Our starting design is a 63-residue minibinder that lays two helices across a cupin domain-containing protein from a Chloroflexota bacterium. Every structure and binding outcome here is computed, not measured.

The target: MACRRTSAGATTKPFARGRSSSRSPRGRSPRTRSRCSSRRRAATSSRRGGSGRRCSSRRRSWRDRSDVRVIKLDPRDRTKSVAEIFSGHVETLTAVGGEHSHDLRLSEVFFKDGARNRWHVHTTDQILLVTEGEGIVETNEERHDLVPGVVALVPANTRHWHGAKPGKNMTHWSILGPATTKVVD

The starting binder: QQENLTPRQRELKAAIKKVQEEFDRVYDAYSATSSPKKKAEYSRRFNELEQKLQALRRELKAQ

Predicted structure:
């Protein structure tokens, strides 16, 4: 049955979509029944020639976001990290860096055979979305297994580490704000 | 910095920290060796340390 899926990368997203959901037992997410619909559609913009366009002319509400960025990940950009924070073989692939976004950083991180990071803190929240393998995240007070489909939210300034279990690999996406990161072991 | 800790809570936190430090040492040793025998030994120690850590944390939470 293979061939139907065709690409070798077929294994890279087996979960990213599917299920992840059919199970979200809660998904009551719809509570946003909000009224947001009534946002004042930037209608407040006033077009005044020059200066207006200089610093505040965001007439296209929502910050003039006419430039959607579509970033196609390239595995050739994956690199083995030598950063102080990592112990063991770790590879990273940055999808959204500071040159792309002020508010968000998005990277895929692969931990080989028990590799991990050292105890550290980030000054913003961090989300770990686990896509493959088996790992651990631990704070001073808690320890949790990381398996595909798990999302861990590590609040800002929480001392923690995470990585692959011994004998296992683990891959997760990391979402952060514009954080400062400090090793604190 | 949660500071309103009782003496017992402080003792448990200290014990947890010692187990975490030992876990970190075993983790680094695991990463540094290519010997299958030593990797298996370290994996067993991970399991032992994990159980000890969970027990200490459970007791601390019960305070």
């Amino acid at each position: 049955m293979a061939c139907r899926r065709t690409s070798a990368g077929a294994t890279t997203k087996p979960f990213a979509r599917g299920r992840s959901s059919s199970r979200s037992p809660r998904g009551r997410s719809p509570r946003t029944r909000s009224r947001c619909s009534s946002r004042r559609r930037a209608a407040t913009s006033s077009r005044r020639g020059g200066s207006g366009r200089r610093c505040s002319s965001r007439r296209r509400s929502w910050r003039d976001r006419s430039d959607v960025r579509v970033i196609k990940l390239d595995p050739r950009d994956r690199t083995k990290s030598v950063a102080e924070i990592f112990s063991g073989h770790v590879e990273t692939l940055t999808a959204v860096g500071g040159e792309h976004s002020h508010d968000l950083r998005l990277s895929e991180v692969f931990f080989k055979d028990g590799a991990r990071n050292r105890w550290h803190v980030h000054t913003t929240d961090q989300i770990l979305l686990v896509t493959e393998g088996e790992g651990i995240v631990e704070t001073n007070e808690e320890r949790h297994d990381l398996v595909p489909g798990v999302v861990a939210l590590v609040p800002a300034n929480t001392r923690h580490w995470h990585g692959a279990k011994p004998g296992k690999n683990m891959t997760h996406w990391s979402i952060l704000g514009p954080a400062t990161t400090k090793v604190v072991d | 910095q949660q500071e309103n800790l009782t003496p017992r809570q402080r003792e448990l936190k200290a014990a947890i920290k010692k187990v975490q430090e030992e876990f970190d040492r075993v983790y680094d040793a695991y990463s540094a060796t290519s010997s299958p025998k030593k990797k298996a030994e370290y994996s067993r120690r991970f399991n032992e340390l994990e159980q000890k850590l969970q027990a200490l944390r459970r007791e601390l939470k019960a305070q």

On the binder's first helix, Gln20 and Asp24 meet the target's Trp119, and Asp24 also pairs with the target's Arg116. The binder's Phe23 and Tyr27 lie against the target's Trp161, while its Tyr30 reaches the target's Asp113, Pro166 and Gly167. On the second helix, Phe46 covers the target's Pro166, and Lys39, Glu50 and Arg57 form salt bridges with the target's Asp113, Arg143 and Glu138, respectively. Each mutant is built on the best design so far, the incumbent, and compared with it.

## Position 20

We first change glutamine 20 to isoleucine, and predicted affinity decreases. The glutamine rests against the target's Trp119; with isoleucine, the binder cannot be placed reliably. A shorter, branched side chain with no polar tip may suit this spot less well. We keep glutamine.

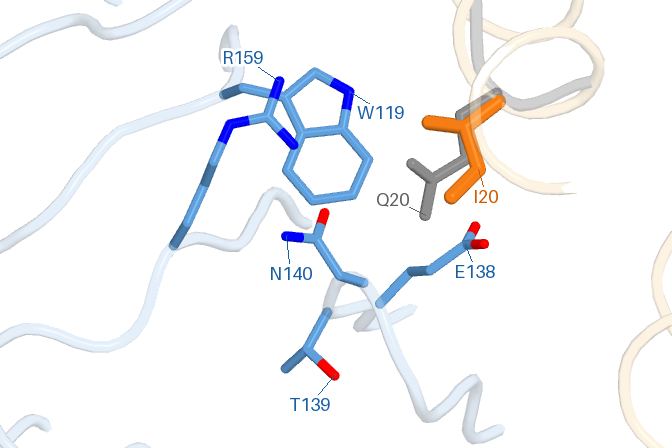
Glutamine 20 to isoleucine near the target's Trp119 and Glu138, with the old side chain gray, the new one orange and target residues blue. In every panel, a dashed line is a polar contact in that particular model; a bond that most other predictions lack is treated as absent in the text.

## Position 46

Phenylalanine 46 to tyrosine gives a poorer predicted binder. The original ring sits on the target's Pro166, a natural nonpolar partner, whereas the mutant's placement is uncertain. Perhaps the added hydroxyl finds no room or no partner. Phenylalanine stays.

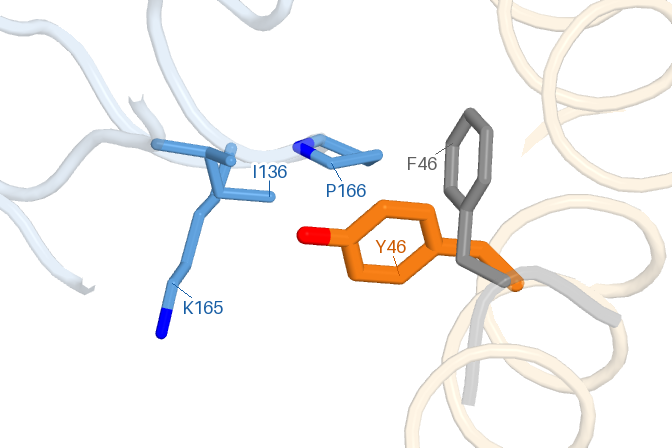
Phenylalanine 46 to tyrosine, beside the target's Ile136 and Pro166.

## Position 57

With arginine 57 to phenylalanine, computed binding goes up. Arginine's salt bridge to the target's Glu138 disappears, as do its hydrogen bonds to the target backbone at Thr139 and Asn140. The ring lies against the target's Glu141 and Glu142, and the binder's Leu60 joins it at Glu141. Even charged residues have nonpolar stems, and covering them may be worth more than an exposed ion pair. This mutant becomes the incumbent.

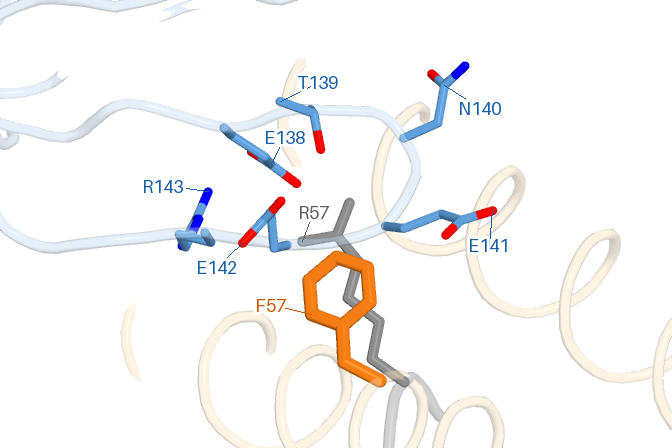
Arginine 57 to phenylalanine, along the target's Glu138 to Arg143.

## Position 50

Glutamate 50 to serine is predicted to be beneficial. A salt bridge to the target's Arg143 becomes a hydrogen bond to the same residue. The glutamate also sat near the target's Asp145, so serine plausibly relieves repulsion while keeping a polar link. We carry it forward.

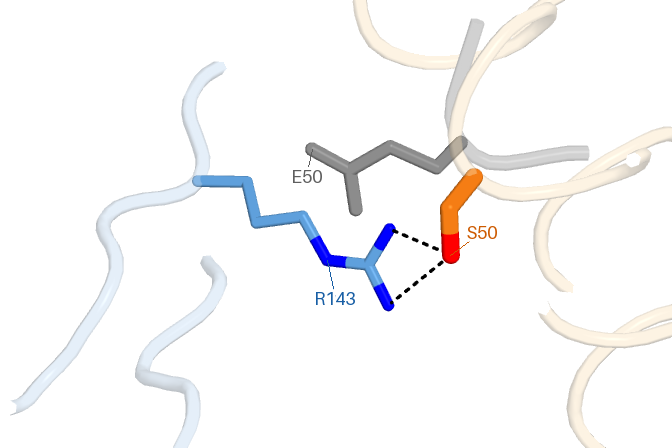
Glutamate 50 to serine, facing the target's Arg143.

## Position 57 again

Next is phenylalanine 57 to valine, and predicted affinity decreases sharply. In the incumbent, the ring spans the target's Glu141, Glu142 and Arg143; the mutant finds no dependable docking. Valine is nonpolar too, but probably too short to cover that stretch.

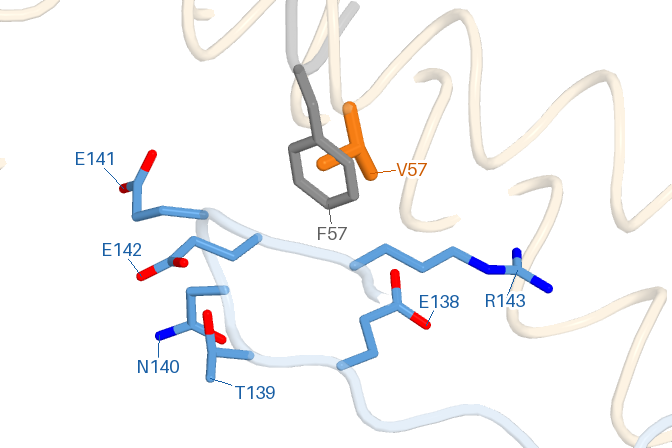
Phenylalanine 57 to valine, near the target's Glu141, Glu142 and Arg143.

## Asparagine at 57

Phenylalanine 57 to asparagine is expected to make a much weaker binder. Again the complex is poorly defined. A small amide offers hydrogen bonds, but these apparently cannot replace the ring's broad surface. The incumbent stands.

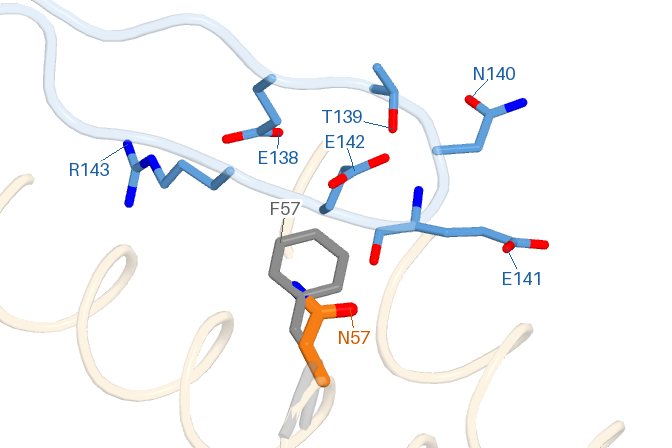
Phenylalanine 57 to asparagine, laid onto the earlier design's pose by the target's Glu138 to Arg143.

## Positions 39, 43 and 46

Here we combine lysine 39 to alanine, serine 43 to arginine and phenylalanine 46 to valine, and computed binding goes far down. In the incumbent, Lys39 only grazes the target's Asp113 and Ser43 the target's Pro166, while Phe46 rests firmly on that proline. The mutant has no trustworthy placement. Losing the ring is a reasonable suspect, but we cannot separate the mutations, and none is kept.

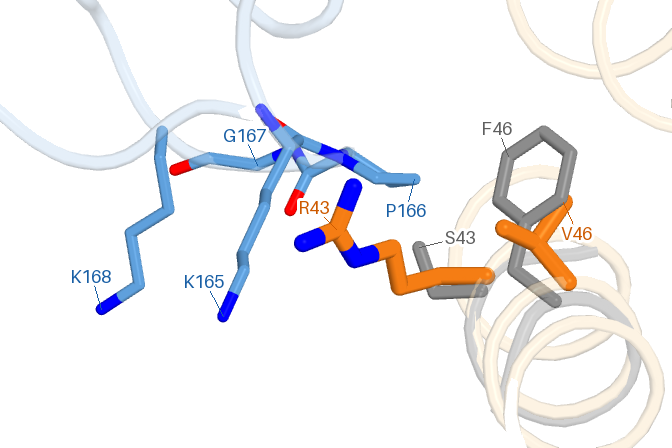
Serine 43 to arginine and phenylalanine 46 to valine, laid onto the earlier design's pose near the target's Pro166 and Gly167.

## Arginine at 57

Changing phenylalanine 57 to arginine, its starting identity, is predicted to be strongly deleterious. The salt bridge to the target's Glu138 returns, but the binder's Gln20 loses its hydrogen bond to that glutamate. The arginine also sits near the target's Arg143, which no longer has a binder glutamate at position 50 to offset its charge. Repulsion and competition for Glu138 may both contribute. Phenylalanine remains.

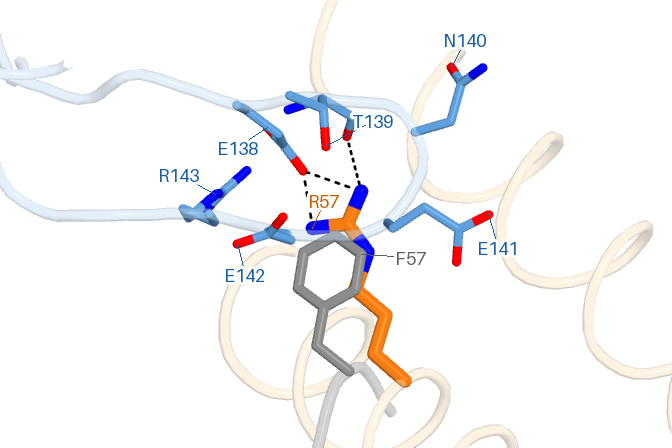
Phenylalanine 57 to arginine, with the target's Glu138 and Arg143.

## Position 31

Serine 31 to glutamine gives a better predicted binder. Serine just brushes the target's Ser87, while glutamine extends toward the target's Gly88, Asp113, Gly114 and Ala115. Greater reach into these loops may help, though the contacts are too light to explain much. Glutamine joins the incumbent.

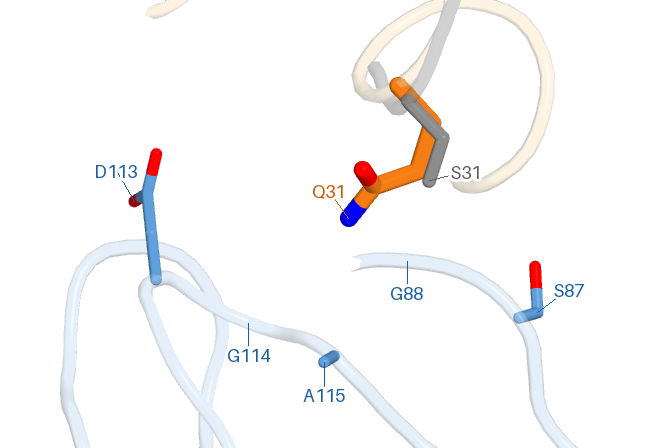
Serine 31 to glutamine, among the target's Ser87, Gly88 and Asp113 to Ala115.

## Positions 23 and 43

With phenylalanine 23 to serine and serine 43 to isoleucine together, predicted affinity increases. Position 23 trades ring contacts with the target's Arg143 and Trp161 for a hydrogen bond to Arg143. Ile43 reaches the target's Pro166, where serine had no steady contact. The binder's Tyr27 also changes partners, settling against the target's Trp161 and Pro166. We keep both mutations without knowing which deserves the credit.

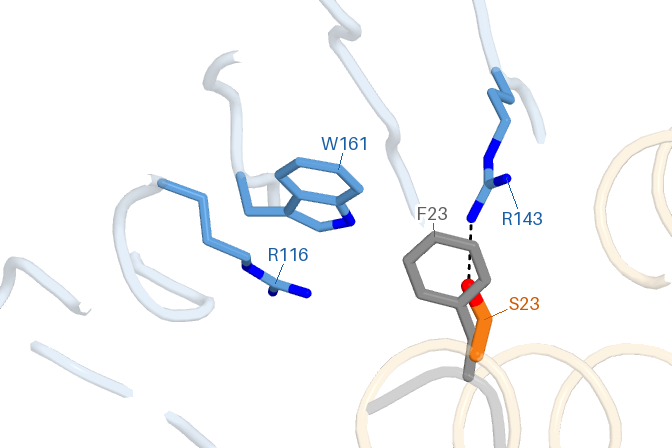
Phenylalanine 23 to serine, by the target's Arg116, Arg143 and Trp161.

## Position 54

Glutamine 54 to glutamate is predicted to be neutral. The hydrogen bond to the backbone of the target's Arg143 goes, and glutamate makes no lasting contact. The binder's Ser23 also loses its bond to that arginine, while Tyr27 gains bonds to the target backbone at Ser87 and Gly114. These shifts may cancel, and we retain glutamine.

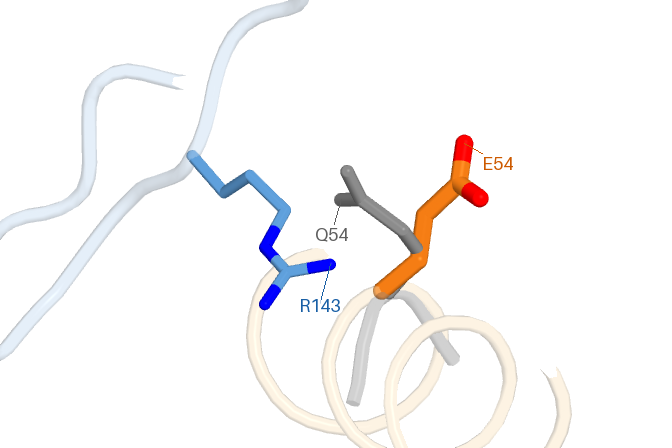
Glutamine 54 to glutamate, next to the target's Arg143.

## Position 37

For lysine 37 to arginine, computed binding is essentially unchanged. Neither side chain holds a contact with the target, and the charge is the same, so there is little to gain or lose. Lysine stays.

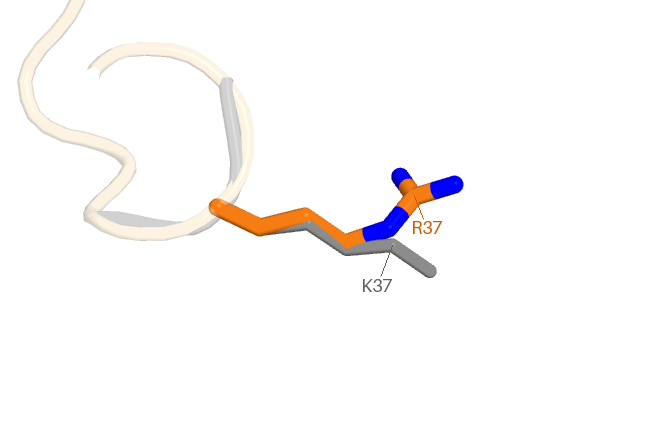
Lysine 37 to arginine, with the old binder laid onto the new pose and no target residue near enough to draw.

## Positions 20, 23 and 43

Now we take glutamine 20 to tyrosine, serine 23 to glycine and isoleucine 43 to valine, and get a far poorer predicted binder. Its position on the target is unresolved. In the incumbent, Gln20 touches the target's Trp119 and hydrogen-bonds to its Glu138 and Thr139 backbone, Ser23 bonds to the target's Arg143, and Ile43 meets the target's Pro166. Tyrosine may disrupt that polar network, and glycine tends to loosen helices, but we cannot assign blame. All are dropped.

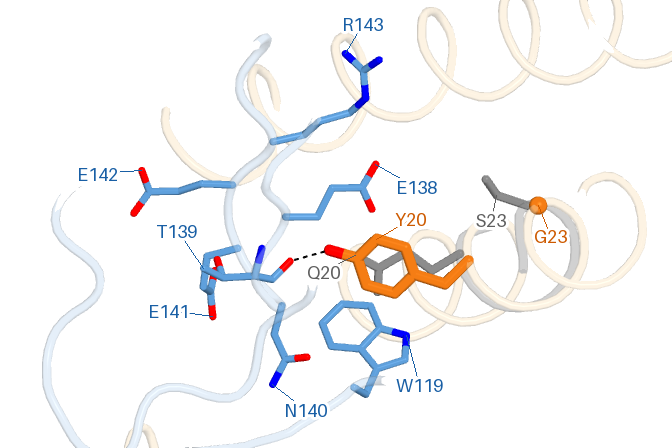
Glutamine 20 to tyrosine and serine 23 to glycine, near the target's Trp119, Glu138 and Arg143.

## Positions 19, 27 and 31

The mutant combining valine 19 to threonine, tyrosine 27 to alanine and glutamine 31 to isoleucine is expected to be a stronger binder. Position 19 makes no steady target contact either way. Tyr27 lay against the target's Arg116, Trp161 and Pro166; alanine only skims Arg116. Position 31 exchanges hydrogen bonds to the target backbone at Asp113 and Gly114 for packing against Ser87 and Gly114. The binder's Tyr30 gains packing with the target's Gly167. Removing bulk may let the helix seat better, though no mutation is tested alone. This is our new incumbent.

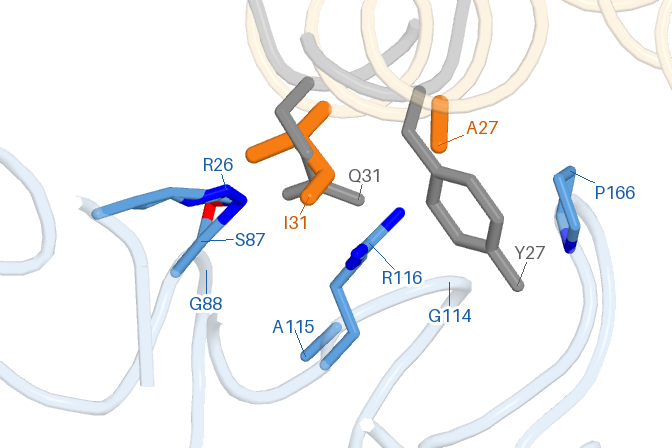
Glutamine 31 to isoleucine and tyrosine 27 to alanine, by the target's Ser87, Gly114, Arg116 and Pro166.

## Position 24

When we change aspartate 24 to tryptophan, computed binding goes down. Tryptophan spreads over the target's Arg116, Arg118, Trp119 and Trp161, but gives up aspartate's salt bridge to Arg116 and hydrogen bond to Trp119. The binder's Asp28 picks up the salt bridge, while its Gln20 loses contact with the target's Trp119. The extra surface apparently does not make up for a well-placed carboxylate, so aspartate stays.

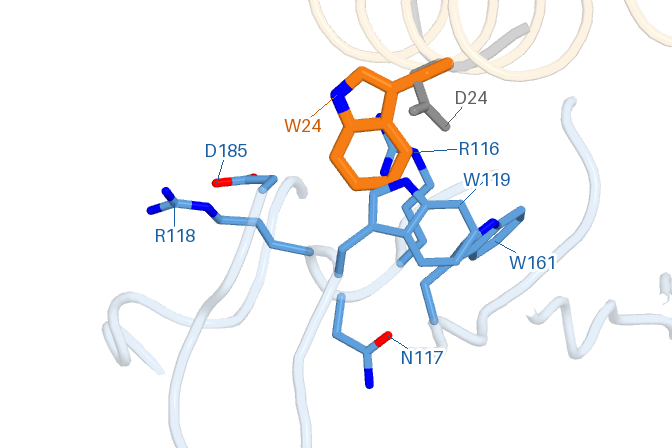
Aspartate 24 to tryptophan, among the target's Arg116, Arg118, Trp119 and Trp161.

## Position 43

Isoleucine 43 to alanine leaves predicted affinity about the same. Isoleucine covers the target's Pro166 and Gly167, while alanine hardly reaches the proline. The binder's Phe46 gains contact with the target's Trp161, and its Tyr30 loses packing with the target's Gly167. Bulk at position 43 seems dispensable here, but with no gain the incumbent keeps isoleucine.

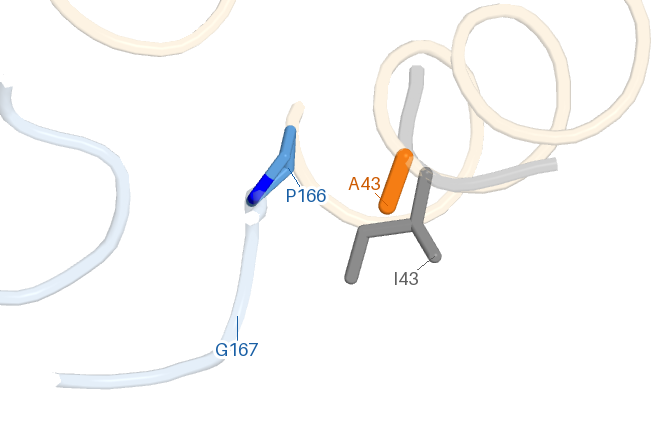
Isoleucine 43 to alanine, beside the target's Pro166 and Gly167.

That incumbent is the best design overall, a far better predicted binder than the start, with a confidently modelled interface. It carries Thr19, Ser23, Ala27, Ile31, Ile43, Ser50 and Phe57.

Its sequence: QQENLTPRQRELKAAIKKTQEESDRVADAYIATSSPKKKAEYIRRFNELSQKLQALFRELKAQ

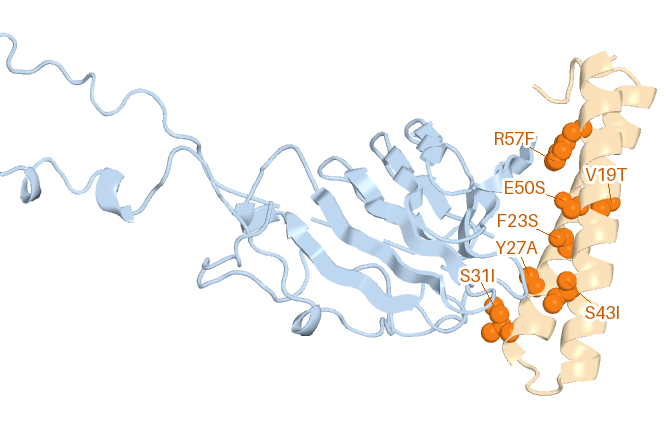
The final complex, with the target pale blue, the binder pale orange and side chains that differ from the start as orange spheres.

So what does this target want? The predictions favor phenylalanine at binder position 57, across the target's Glu141 to Arg143, and at 46, against the target's Ile136 and Pro166. They favor glutamine at 20 and aspartate at 24, serving the target's Glu138, Trp119 and Arg116, and a small, uncharged hydrogen-bonding residue at 50, facing the target's Arg143. Binder Tyr30 holds the target's Asp113 and Gly167 loops, though it is never varied. Serine at 23, alanine at 27 and isoleucine at 31 are favored only as parts of combinations, while positions 37, 43 and 54 tolerate the single substitutions tried.

The predictions argue against small or positively charged residues at 57, tyrosine at 46, isoleucine at 20 and tryptophan at 24. On this surface, neither an extra salt bridge nor a larger side chain guarantees better predicted binding.